# Design review: a minibinder against an Apibacter YceI family protein

The target is a YceI family protein from Apibacter.

Target sequence: MLTLSIIALTLSFQSCNNDSKEAKITNQAKQEAVSSKEANTYKVDTLASKITWEGGTLASKHLGTIILQSGELKLKDSKIESGSFTANMNTISTTDIPDPEKAKLLNNHLKNEDFFDVSKFPSSKFVITLVKPIESGEYNVELEGNLEVKGITKNLSVKANVKAEGDKVTLKTEKFTINRQEFNITYSNGEPQDKLIKDLLDISVDIVANKEAN

Starting binder sequence: DFDFDFDEDLTDEQKEIARQLRLFFFGNSDDEEMNREYYKIVKEYFKLKKAGDEEALEKLLEEFKKLAIKYNPDKKDKVDIIVFYFREELEALN

All structures and effects on binding described here are computational predictions, not measurements.

## 1. E88L

Binder Glu88, in helix 4, lies against target His62 and hydrogen-bonds to it. The predicted effect of E88L on binding is negative. Leucine still touches His62 but cannot form the hydrogen bond, which probably explains the loss.

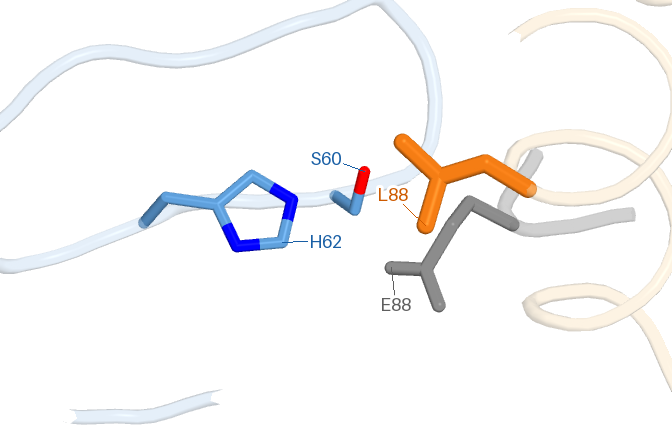
E88L near target Ser60 and His62, with the old side chain gray, the new one orange and target residues blue. Here and below, any dashes link polar atoms that lie close in one sampled model; the discussion ignores those that don't recur across predictions.

## 2. L23Q

Binder Leu23, in helix 1, only grazes target Gln193. Bearing L23Q, the binder is predicted to bind more strongly, and this design becomes the parent sequence. Gln23 makes no consistent target contact in this model, so the benefit may be indirect. Elsewhere, binder Lys78 gains a salt bridge to target Glu113 and binder Phe84 reaches target Leu105, although helix 1 loses some hydrophobic contact.

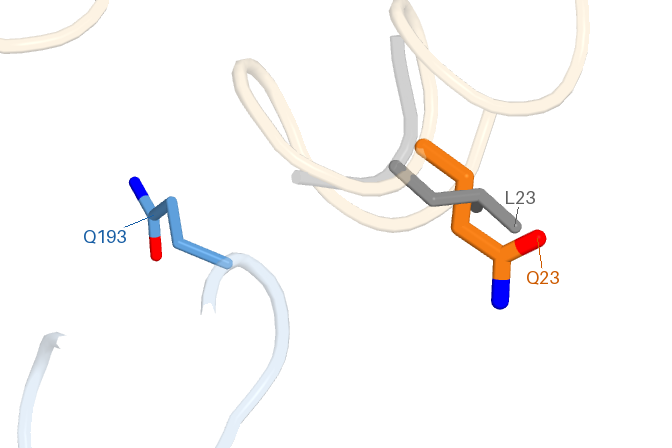
L23Q beside target Gln193.

## 3. I17L

Binder Ile17, in helix 1, rests against target Leu58. The short version for I17L: likely no change in binding, so the parent sequence keeps isoleucine. Leucine touches both Leu58 and target Ala59, suggesting that either aliphatic side chain covers this patch adequately.

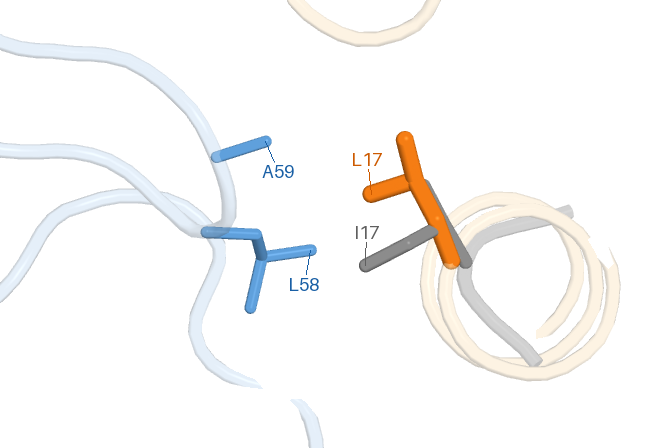
I17L with target Leu58 and Ala59.

## 4. E89V

Binder Glu89, in helix 4, hydrogen-bonds to target Thr57 and Ser60 and to the backbone of Leu58 and Ala59. It also lies against target Ala59 and Leu196. The computed effect of E89V on binding is strongly negative. Valine only brushes Ala59 and Leu196, and binder Ile17 and Gln20 lose contact with target Leu58. Leaving the target loop without its polar partner is the likely cost.

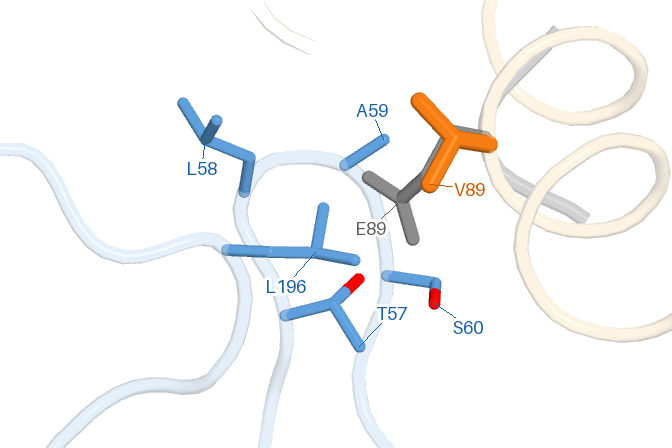
E89V among target Thr57, Leu58, Ala59, Ser60 and Leu196.

## 5. E89W

This mutation replaces the same glutamate, with its hydrogen bonds to target Thr57 through Ser60, by a large aromatic residue. With E89W, the binder is expected to bind far less strongly. Tryptophan contacts target Leu58, Ala59 and Leu196 but makes none of those bonds, and binder Tyr85 loses touch with Leu196. Hydrophobic bulk appears to be a poor substitute for hydrogen bonding here.

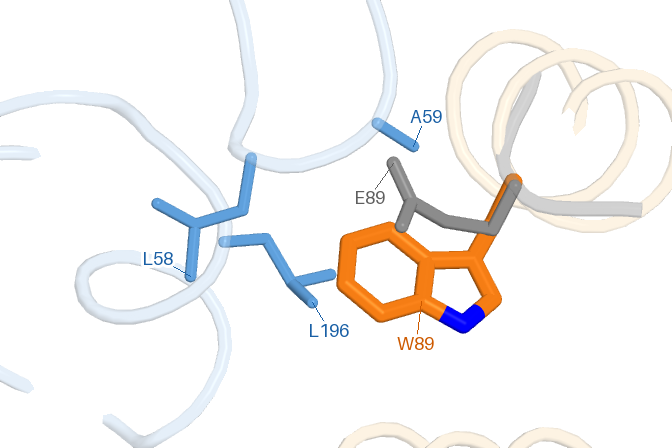
E89W with target Leu58, Ala59 and Leu196, the old binder overlaid on the new pose.

## 6. E89N

Here binder Glu89, the partner of target Thr57 through Ser60, becomes a shorter, neutral amide. The verdict on E89N: likely better binding, and the mutation joins L23Q in the parent sequence. Asn89 gives up target Ser60 and Leu196 but keeps the hydrogen bonds to Thr57 and the backbone of Leu58 and Ala59, which valine and tryptophan both lose. Its advantage over glutamate may lie in making them without burying a charge.

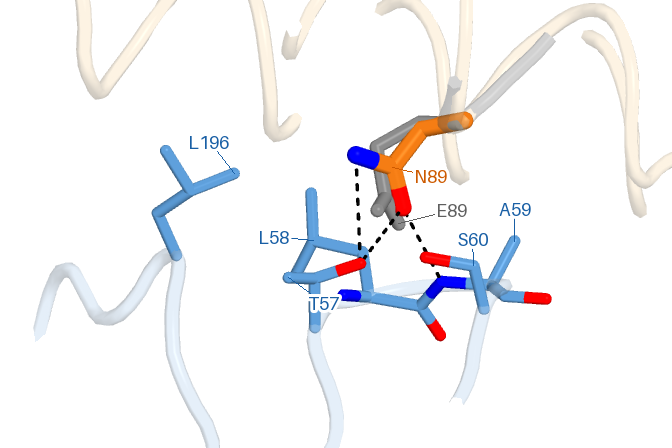
E89N with target Thr57, Leu58, Ala59, Ser60 and Leu196, the old binder overlaid on the new pose.

## 7. Q20R

Binder Gln20, in helix 1, leans on target Leu58. The modelled effect of Q20R on binding is neutral, and glutamine stays. Arginine makes the same contact, probably through the aliphatic stem that both side chains have.

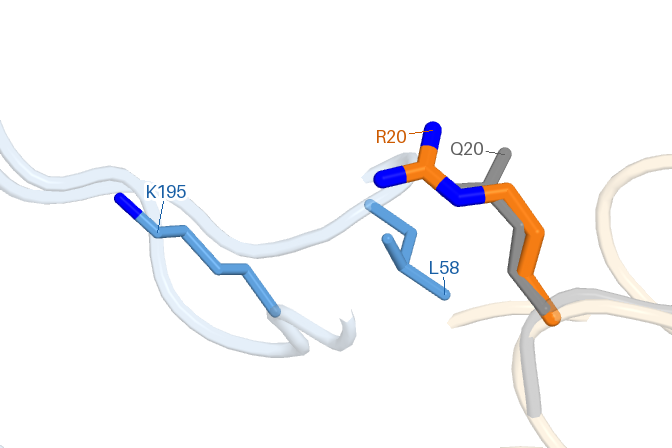
Q20R near target Leu58 and Lys195.

## 8. Y85E

Binder Tyr85, in helix 4, sits among target Thr57, Leu106, His109, Tyr187, Leu196 and Ile197, and hydrogen-bonds to His109. Carrying Y85E, the binder is predicted to bind much more weakly. Glutamate makes only glancing contact with Thr57 and Leu106, the binder shifts on the target, and helix 1 loses its backbone hydrogen bonds to target Asn189. A smaller, charged side chain probably cannot fill or suit this largely hydrophobic pocket.

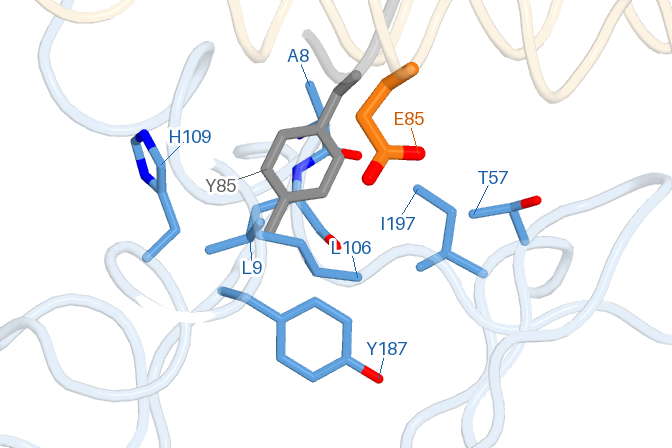
Y85E with target Ala8, Leu9, Thr57, Leu106, His109, Tyr187 and Ile197.

## 9. E88D

In the current parent sequence, Glu88 touches target Ser60 and His62 and hydrogen-bonds to the latter. The short version for E88D: likely worse binding. Aspartate hydrogen-bonds to both residues, but binder Gln23 loses the bonds to target Asn189 and Asp194 that it makes in this parent. The shorter side chain may draw helix 4 inward at the expense of helix 1.

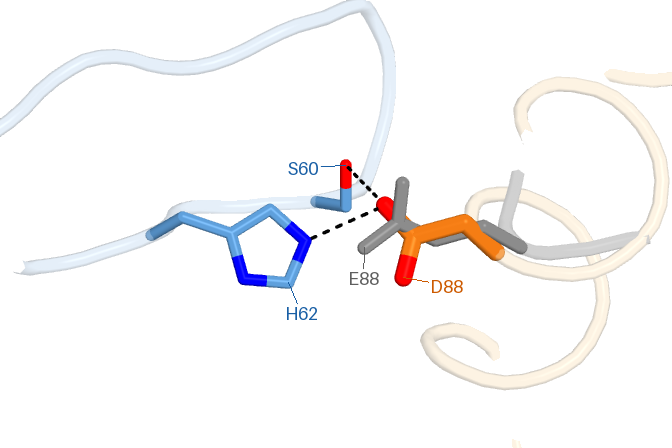
E88D beside target Ser60 and His62.

## 10. A68K

Binder Ala68, in helix 3, has no lasting contact with the target. The predicted effect of A68K on binding is negative. Lysine just reaches target Asn189, which loses a backbone hydrogen bond with binder Gln23 and gains one with binder Phe25. Binder Tyr85 also parts from target Tyr187, so the long side chain may be disturbing this target loop.

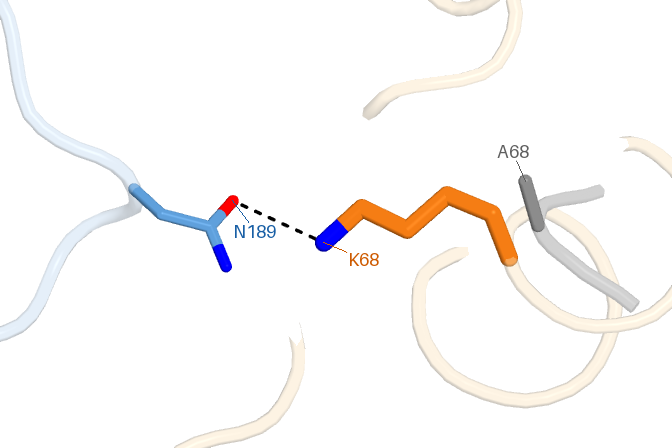
A68K near target Asn189.

## 11. A92Y

Binder Ala92, near the end of helix 4, sits against target Ala59. Bearing A92Y, the binder is expected to bind far less strongly. Tyrosine only skims target Ala59 and Ser60, and a new salt bridge from binder Glu91 to target Lys102 does not compensate. The ring is probably too large for a spot where a methyl group fits closely.

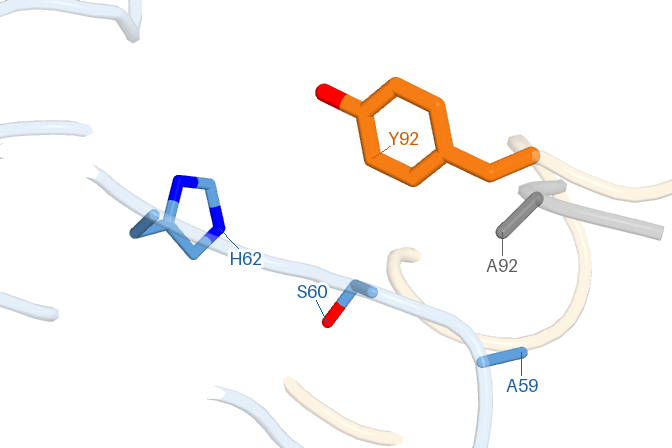
A92Y with target Ala59, Ser60 and His62.

## 12. R87E

Binder Arg87, in helix 4, places its positive charge close to that of target Lys102. The call on R87E: likely much worse binding. Glutamate does form a salt bridge with Lys102, so the local contact does not explain the result. The cost may arise in helix 1, where binder Leu21 loses target Leu58 and binder Gln23 loses its bonds to target Asn189 and Asp194.

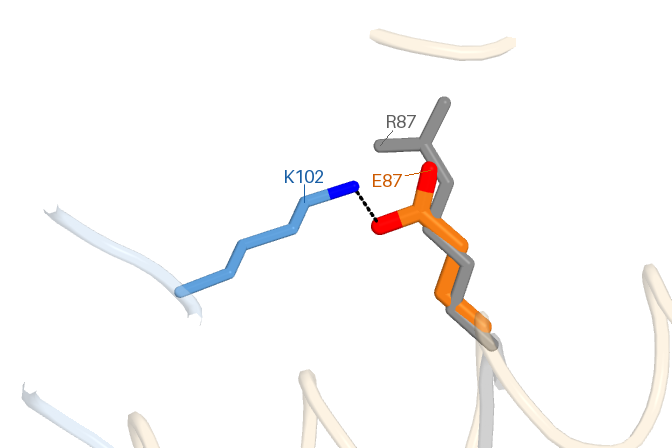
R87E beside target Lys102.

## 13. E16A

Binder Glu16, in helix 1, makes no consistent target contact. The computed effect of E16A on binding is neutral, and the parent sequence is unchanged. Alanine does not engage the target either, suggesting that this position contributes little to the interface.

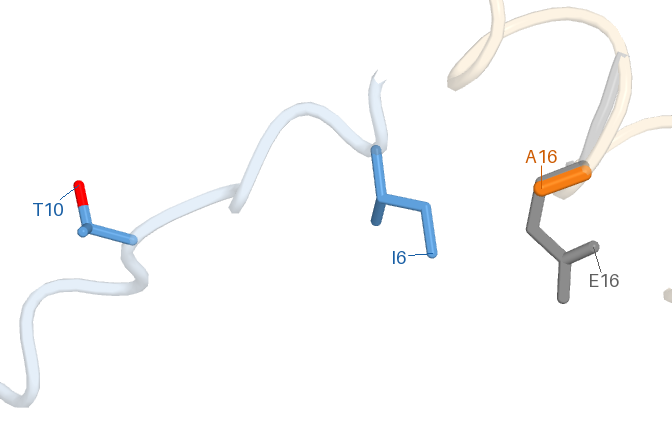
E16A with target Ile6 and Thr10.

## 14. F25L

Binder Phe25, in helix 1, rests against target Leu196. With F25L, the binder is predicted to bind much less strongly. Leu25 makes a backbone hydrogen bond to target Asn189 but no longer meets Leu196. Binder Leu21 also loses target Leu58, and binder Gln23 loses its hydrogen bonds to the target. The aromatic ring may help position this whole stretch of helix.

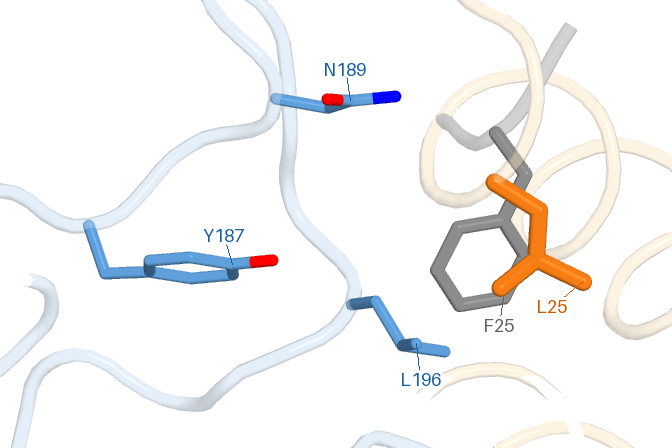
F25L near target Tyr187, Asn189 and Leu196.

## 15. Q23E

Binder Gln23 lies against target Asp194, hydrogen-bonds to it, and makes a backbone hydrogen bond to target Asn189. The short version for Q23E: likely worse binding. Glutamate has only marginal contact with target Pro192, and neighbouring binder Phe24 loses its own backbone bond to Asn189. Repulsion between the new carboxylate and Asp194 is a plausible cause.

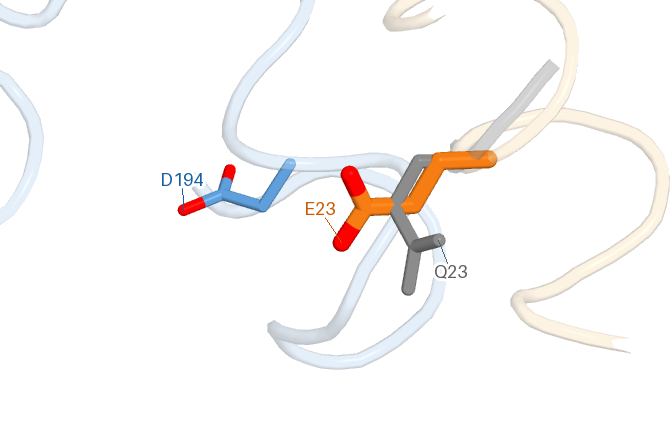
Q23E beside target Asp194.

## The final design

The best design carries L23Q/E89N. It is predicted to bind far better than the starting binder, and its interface is modelled with confidence.

Final binder sequence: DFDFDFDEDLTDEQKEIARQLRQFFFGNSDDEEMNREYYKIVKEYFKLKKAGDEEALEKLLEEFKKLAIKYNPDKKDKVDIIVFYFRENLEALN

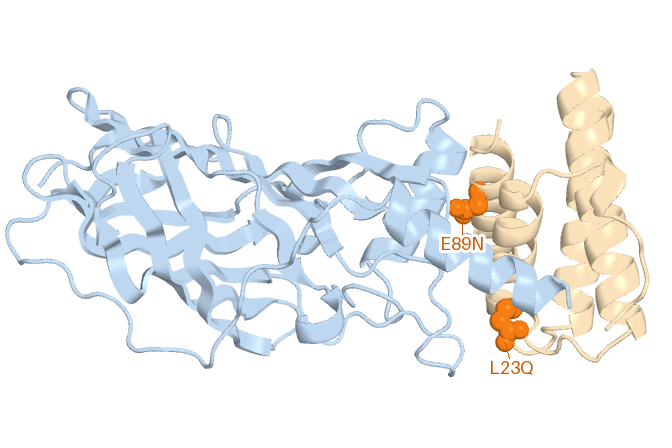
The final complex, with the target pale blue, the binder pale orange and the L23Q/E89N side chains as orange spheres.

## What this target wants from a binder

The predictions favor an aromatic core shared between helices 1 and 4. Binder Tyr85 fills the pocket around target Leu106, His109 and Ile197, and binder Phe25 covers target Leu196. Glutamate at 85 and leucine at 25 are both very costly. Binder Phe24 and Phe84 also make broad contacts, and binder Lys78 pairs with target Glu113 and Asp114, although no mutation tests these positions.

Around that core, the models favor well-fitted polar side chains. Binder position 89 needs to hydrogen-bond to the target loop from Thr57 to Ala59, with asparagine the best residue tried. Position 88 prefers glutamate to leucine or aspartate opposite target His62. Position 23 prefers glutamine to leucine or glutamate near target Asp194. Binder positions 16, 17 and 20 each tolerate the one substitution tried.

The predictions argue against hydrophobic residues at binder position 89, a bulky ring at 92, lysine at 68 and charge reversal at 87. Several designs gain a local hydrogen bond or salt bridge yet are predicted to bind worse while binder Gln23 loses its hold on target Asn189 and Asp194. The favored binder keeps both helices seated at once.